A surface made of lysine-rich helix and glycine-containing loops poses an awkward chemical problem: its charges and exposed backbone are already well solvated, and a binder must compensate for the water it displaces. The site considered here, on a GH-E family nuclease from Clostridium butyricum, is such a surface, and its partner is a 67-residue minibinder. However plausible they seem, all the structures and binding effects described are computed predictions, not measurements.

The target sequence is: MGKAGNKQLVNGPYIKNGKPNGRPAASGKKKLQFEKDVYNDNVDLDGILRDPNTGEVIEWKPGQPRREVVDFGHKSGYSYKEMFNKYKNGDITLNELKDFQTNPDNYRLETPSANRSHKFE

The starting binder sequence is: QLSDEEYEKLYIEVSRKIYRSYGKEFGISKELADKSAELEAKEEMKKLILGEPLDVDDIAEDYRALQ

A model of the two together, with the target as the first chain:
């Protein structure tokens, strides 16, 4: 009995015409708690937040804007694109997509430049 | 049932309470907390315009908890 049937979602939450349409994100209290938890897991004993790959100091605190200051990177290397495709294909549920995007245990803090460059060459 | 203006106003009110509460723990001024609530409300209204999902479960839970 074929459960999945390989039927792809075309329209639904976070998907429009087979493509990403928004993405899950925490709001309000949950967002602040999420940022607090990720920050506390990543700040060192001296109270310094550093990019785990480059050692670069990150000047950010929970509640502050993140644009151009810090990226929340996934620890396992999974991107939203990968999880979105699983959701689109029926491999994970809407709640699993939401949980993945908002679970602090899945993230580490990185500078935007570490994400965009070949710093490991 | 709520107009867009009424929805945005409610969203700001709930978000301001939340950010004021948690913001204190991180040294975030009341002014920054209020700005953050306004920014979240603007993003929510942008989702309405763009036809993106309105994921209101977090805010609804927060509002109930503040009662």
């Amino acid at each position: 009995m074929g459960k999945a049937g390989n039927k792809q979602l075309v329209n639904g939450p976070y998907i429009k015409n087979g493509k990403p349409n928004g993405r899950p994100a925490a709001s309000g209290k949950k967002k602040l708690q999420f940022e607090k938890d990720v920050y506390n897991d990543n700040v060192d004993l001296d109270g310094i937040l550093r990019d785990p790959n480059t050692g670069e100091v990150i000047e950010w605190k929970p509640g502050q804007p993140r644009r151009e200051v810090v990226d929340f990177g996934h620890k396992s290397g999974y991107s939203y694109k990968e999880m979105f495709n699983k959701y689109k294909n029926g491999d994970i549920t809407l709640n699993e997509l939401k949980d993945f995007q908002t679970n602090p245990d899945n993230y580490r803090l990185e500078t935007p430049s570490a994400n965009r460059s070949h710093k490991f060459e | 049932q709520l107009s867009d203006e009424e929805y945005e106003k409610l969203y700001i009110e709930v978000s301001r309470k939340i950010y004021r509460s948690y913001g204190k723990e991180f040294g975030i001024s009341k002014e920054l907390a209020d700005k953050s609530a306004e920014l979240e409300a603007k993003e929510e209204m942008k989702k309405l315009i763009l036809g993106e999902p309105l994921d209101v479960d977090d805010i609804a839970e927060d509002y109930r908890a503040l009662q």

The starting design serves as the initial running best. Against it, E52D+D55Q is predicted to be very harmful. The binder's loop residue Glu52 lies against target Asn21 and Gly22, whereas the shorter aspartate keeps no lasting contact, and binder Gly51 loses its backbone hydrogen bond to Asn21. Gln55 gains a hydrogen bond to target Ser27, but this and gains elsewhere apparently fail to offset the losses.

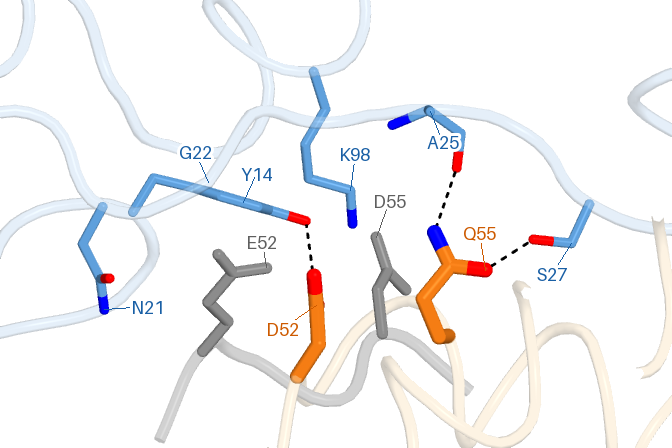
E52D+D55Q, with old side chains in gray, new ones in orange, and target residues, including Asn21, Gly22 and Ser27, in blue. Throughout, dashed lines are the polar contacts of just the one model drawn; the text goes by what most predictions agree on, which may be fewer bonds.

With I18V+D58F, predicted binding is much weaker. Binder Ile18, in helix 1, rests on target Gly28 and Lys29, while Asp58, in helix 3, bonds to the backbone of target Ser27 and pairs with Lys30. Phenylalanine can make neither polar interaction, and valine has less reach. The variant has no reliable placement, so either edit could be responsible.

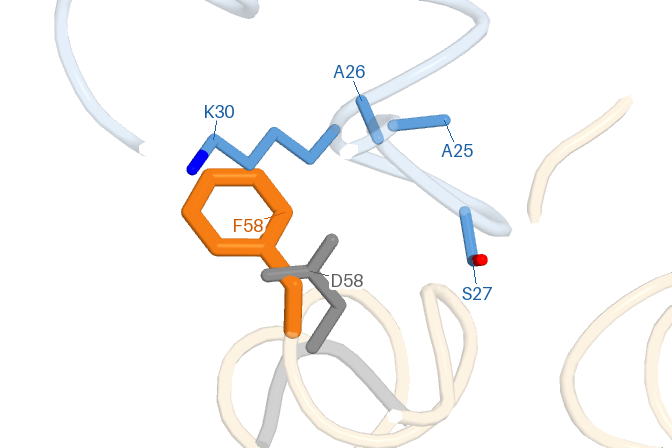
D58F, overlaid on the earlier pose, near target Ser27 and Lys30.

Y19E+G51L is expected to reduce affinity sharply. In helix 1, binder Tyr19 covers target Leu32, a nonpolar partner ill suited to glutamate. Leucine at position 51 may also restrict the loop shape that lets glycine bond to target Asn21, although the new contacts are uncertain.

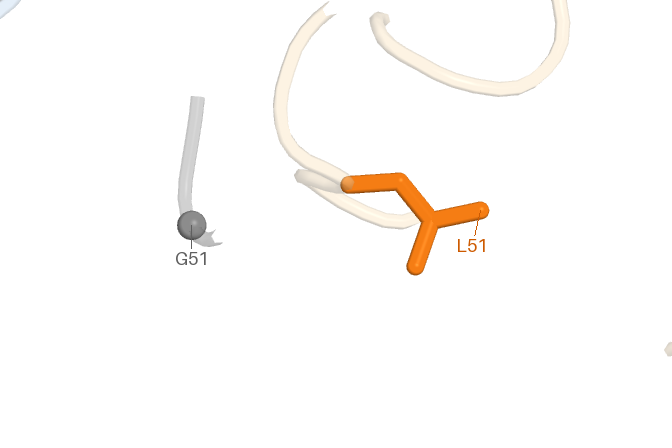
G51L, overlaid on the earlier pose, with no target residue near enough to draw.

The variant Y19I+E52Y+D62W is expected to be a far weaker binder, and its position on the target is unresolved. It alters the side chains meeting target Leu32 and Asn21, and removes the helix 3 aspartate that bonds to the backbone of target Lys29. Tryptophan cannot accept that hydrogen bond, which is one possible cost among several.

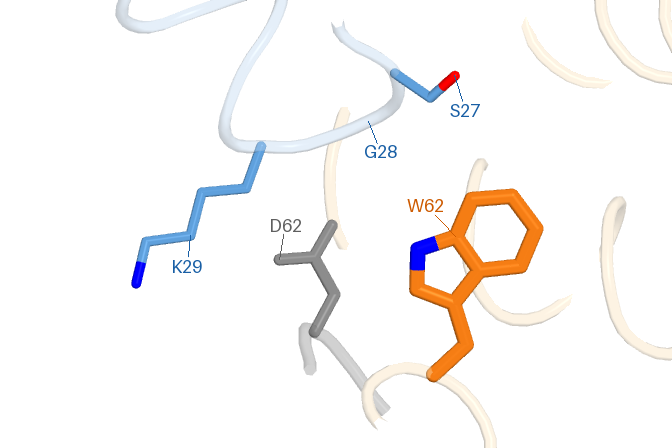
D62W, superimposed on the earlier pose, beside target Ser27, Gly28 and Lys29.

For Y11I+E25L, predicted affinity is much lower. Both edits lie in helix 1, where Tyr11 only grazes target Ser27 but Glu25 forms a salt bridge with target Lys36. No dependable arrangement emerges for the variant, and the loss of that charge pair is a reasonable, though unisolated, explanation.

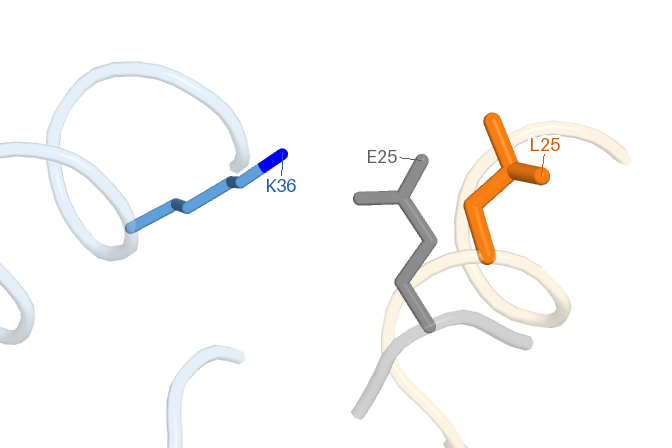
E25L and target Lys36.

G23Y+F26D is predicted to be strongly harmful. Binder Phe26, in helix 1, lays its ring against target Lys36 and Pro62, while Gly23 has no persistent partner. Aspartate removes that nonpolar surface, and tyrosine may crowd the space around the former glycine, but the modelled complex is too uncertain to distinguish these effects.

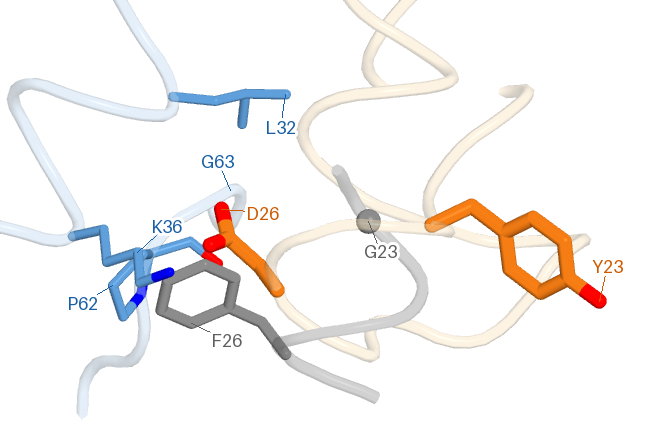
G23Y+F26D, overlaid on the earlier pose, with target Leu32, Lys36, Pro62 and Gly63.

Predicted binding is weaker for Y11F+P53V. Without its hydroxyl, binder residue 11 loses its marginal contact with target Ser27, while Val53 meets target Pro13 and Tyr14 just as proline does. These small differences do not readily explain the result, though proline's rigidity may help to organize the binder loop.

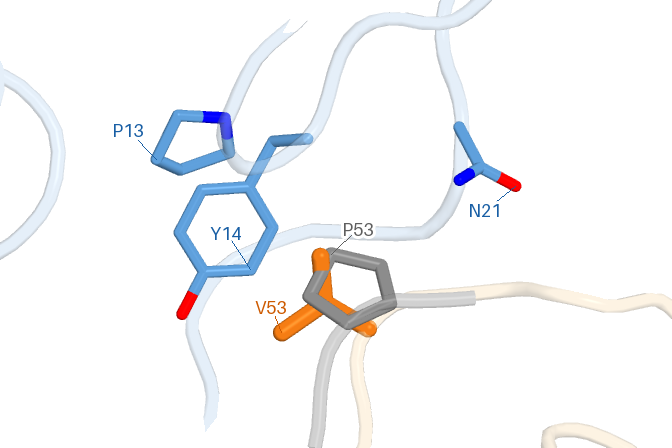
P53V beside target Pro13, Tyr14 and Asn21.

V14I+Y22D is expected to reduce affinity greatly. Within helix 1, Val14 makes no sustained contact, but Tyr22 leans on target Lys29 and Leu32. Aspartate might seem a good partner for lysine, yet a charge beside leucine is probably costly to desolvate. The variant cannot be placed well enough to check this.

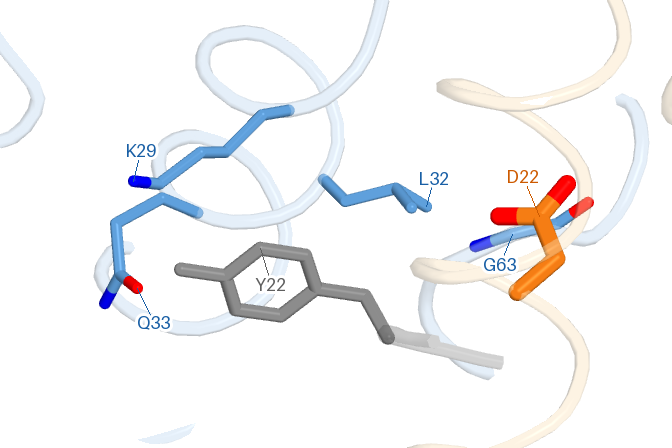
Y22D, superimposed on the earlier pose, near target Lys29, Leu32 and Gln33.

L39K+E40D+P53L has a far lower predicted affinity. In helix 2, Glu40 touches target Ser27 and bonds to the Gly28 backbone, while Leu39 has no stable partner. The edits shorten the acid, put a positive charge beside it and remove the loop proline that meets target Tyr14. With the resulting geometry unsettled, their contributions cannot be separated.

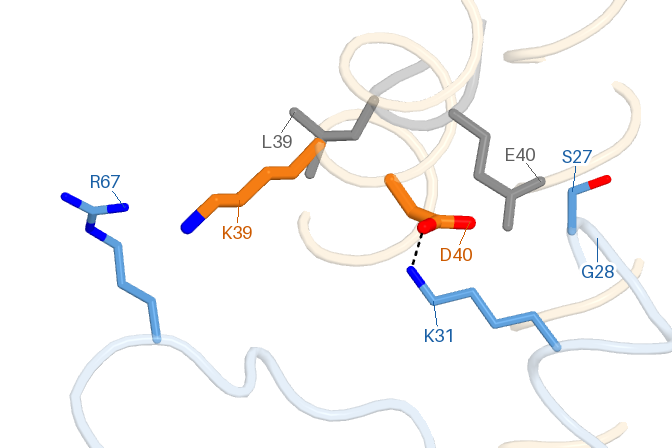
L39K+E40D with target Ser27, Gly28, Lys31 and Arg67.

E52D+D58M is predicted to be very harmful and yields no trustworthy bound structure. Methionine cannot reproduce the bonds from binder Asp58 to target Ser27 and Lys30. However, shortening Glu52 beside target Asn21 also features in an earlier loss, so the blame may be shared.

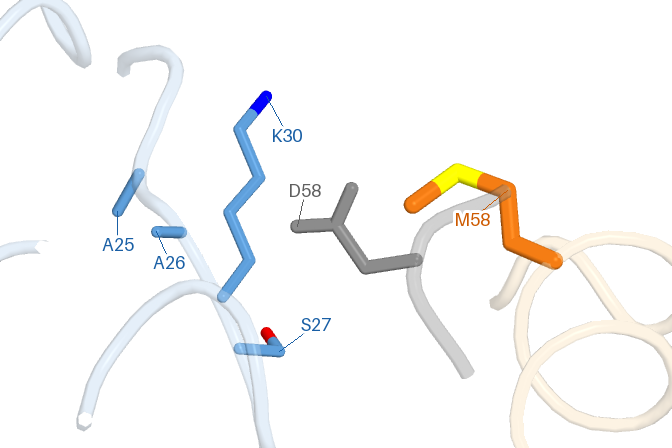
D58M, overlaid on the earlier pose, near target Ser27 and Lys30.

With F26W+E52S, the design is expected to be a much weaker binder. Tryptophan remains aromatic but may be too large for the place Phe26 occupies against target Lys36 and Pro62, and serine may fall short of target Asn21 and Gly22. Neither idea can be checked, because the variant's orientation is uncertain.

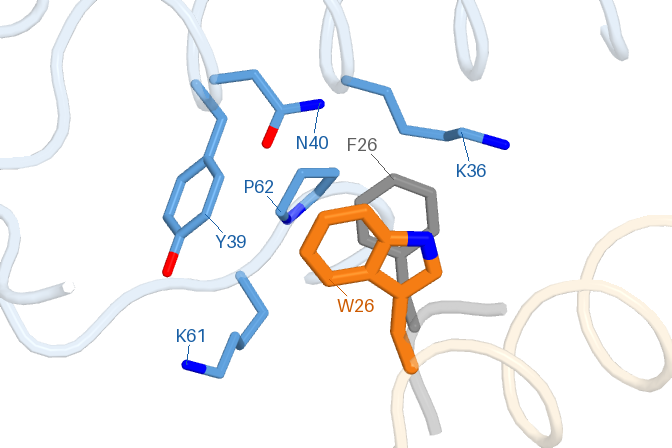
F26W among target Lys36, Tyr39, Lys61 and Pro62.

For E40R+I59W, predicted binding is far weaker, with no well-defined complex. Arginine cannot accept a hydrogen bond from the target Gly28 backbone as Glu40 can, and it brings positive charge toward target Lys31. Tryptophan meanwhile adds bulk at a helix 3 position without lasting target contact, possibly disturbing the binder's own packing.

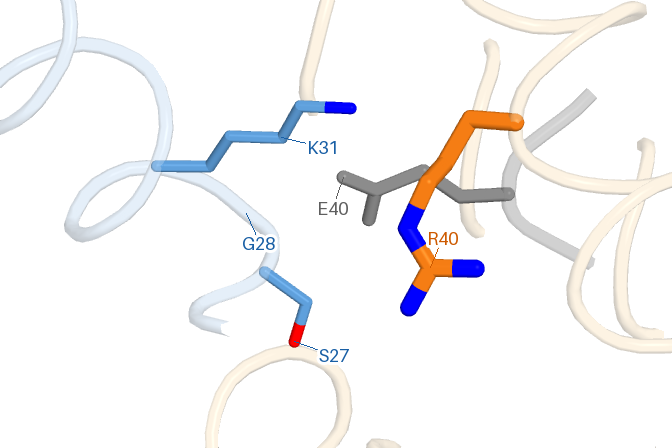
E40R near target Ser27, Gly28 and Lys31.

S36T+D55N is predicted to be helpful and becomes the running best. In helix 2, Ser36 only brushes target Gly63, whereas threonine bonds to that backbone and, with its added methyl group, fits against Gly63 and Pro65. Binder Leu32 also reaches Pro65. In the loop, Asn55 makes a hydrogen bond to target Ser27 that aspartate does not sustain. Either modest edit could supply the gain, and both are carried forward.

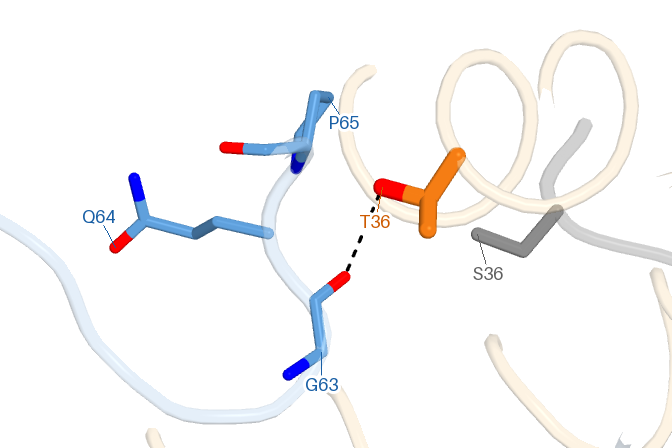
S36T beside target Gly63, Gln64 and Pro65.

On this background, Y22V+L32E+L48F is expected to enhance affinity, and all three edits enter the running best. Val22 keeps contact with target Leu32 and exchanges Lys29 for Pro62, suggesting that nonpolar character matters more here than a ring. In helix 2, Glu32 trades packing against target Gln64 and Pro65 for a hydrogen bond to Gln64, while Phe48 stays off the interface. Binder Phe26 gains a backbone hydrogen bond to target Lys61, although Thr36 loses its hold on Gly63, so the benefit may reflect a broader resettling.

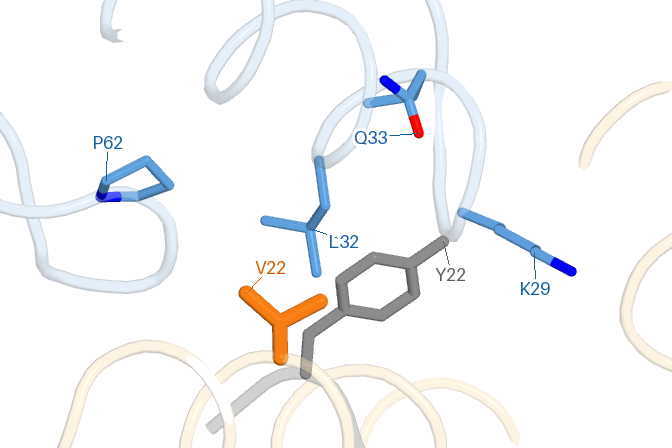
Y22V with target Lys29, Leu32, Gln33 and Pro62.

E32L+P53L+N55E is predicted to be harmless but brings no clear gain, so it is not retained. Binder residue 32 gives up its bond to target Gln64 and returns to Pro65. Leu53 meets target Ala25 in place of Tyr14 and Asn21. Asn55, which in the running best bonds to the Ala25 backbone, becomes a glutamate paired with target Lys98. These exchanges may roughly cancel.

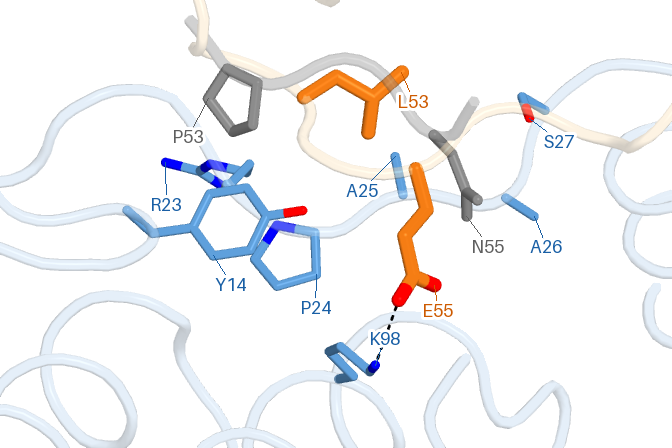
P53L+N55E near target Tyr14, Ala25 and Lys98.

Predicted affinity is much lower for E32R+E40L+E61D. In the running best, binder Glu32 bonds to target Gln64, Glu40 now pairs with target Lys31, and Glu61 in helix 3 pairs with target Lys30. The variant's contacts cannot be assigned, but removing two acids, shortening another and adding arginine plausibly spoils the match to this basic surface.

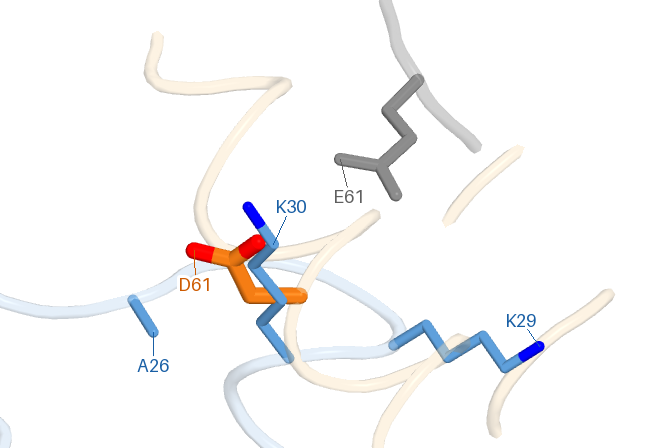
E61D, overlaid on the earlier pose, with target Ala26, Lys29 and Lys30.

Y19R+E25A is expected to reduce affinity severely and leaves the binding geometry in doubt. Arginine introduces charge where binder Tyr19 covers target Leu32 and Gly63, and alanine cannot maintain the salt bridge to target Lys36. Both edits also make the binder more positive, which may be unfavorable near so many lysines.

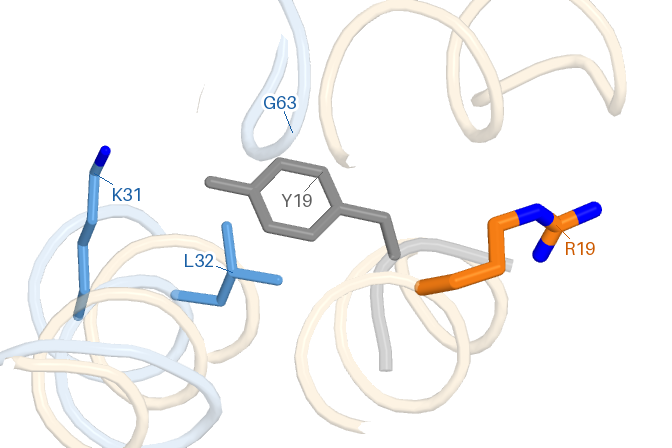
Y19R, superimposed on the earlier pose, near target Lys31, Leu32 and Gly63.

With K30E+E40D, predicted binding is stronger, and both helix 2 edits are kept. Asp40 preserves the salt bridge to target Lys31 with a shorter side chain, while binder Ile18 gains contact with target Leu32 and binder Ile59 with target Ser27, though Glu44 loses its bond to that serine. Binder residue 30 has no lasting contact in either form, so any contribution may be through long-range electrostatics. The earlier loss involving E40D therefore probably reflects its companion edits or its different background.

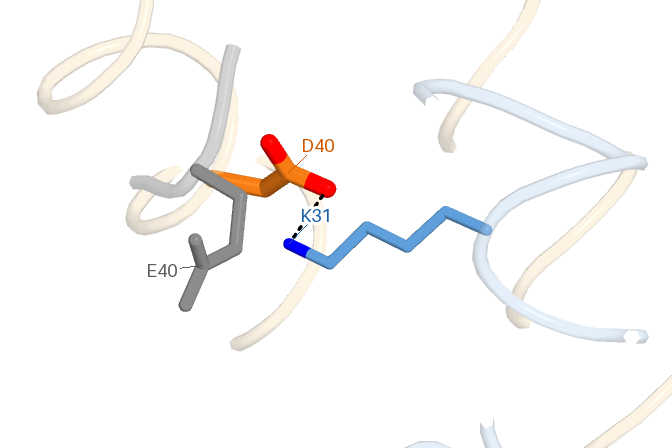
E40D and target Lys31.

This variant is the overall best. It carries Y22V+K30E+L32E+S36T+E40D+L48F+D55N, has a confidently modelled interface, and is expected to be a much stronger binder than the starting design.

Its sequence is: QLSDEEYEKLYIEVSRKIYRSVGKEFGISEEEADKTAELDAKEEMKKFILGEPLNVDDIAEDYRALQ

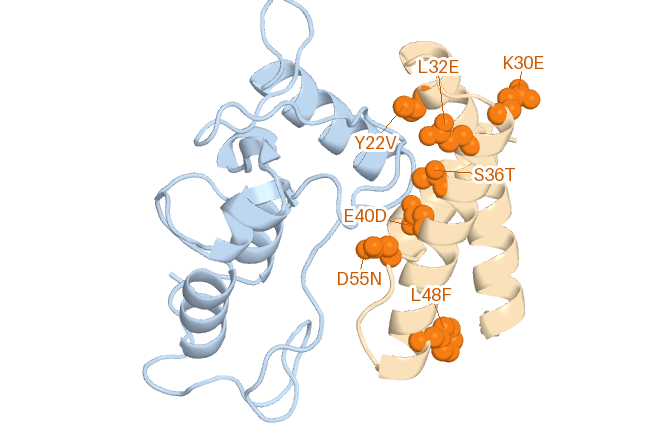
The final complex, with the target in pale blue, the binder in pale orange, and side chains that differ from the start as orange spheres.

Taken together, the predictions favor a nonpolar face on helix 1 supported by acidic side chains. Binder Ile18, Tyr19 and Val22 cover target Leu32, and Phe26 fits against target Lys36, Tyr39, Lys61 and Pro62. Among the acids, Glu25 pairs with target Lys36, Asp40 with target Lys31, and Asp58 and Glu61 with target Lys30. Short polar side chains suit the exposed target backbone, with binder Asn55, Asp58 and Asp62 bonding to Ala25, Ser27 and Lys29, respectively. At the edges, binder Glu32 and Thr36 meet the target loop around Gln64, while binder Gly51, Glu52 and Pro53 follow target Asn21, Gly22 and Tyr14. Positions 32, 53 and 55 appear to allow alternatives, at least in combination.

The predictions disfavor variants that put charge at binder positions 19, 22 or 26, remove the acids at 25, 40, 58 or 62, replace Glu52, or introduce tryptophan in or near the interface. Because every variant combines edits, these preferences remain inferences, but they point toward compact side chains that keep target Leu32 covered and give its lysines and backbone suitable polar partners.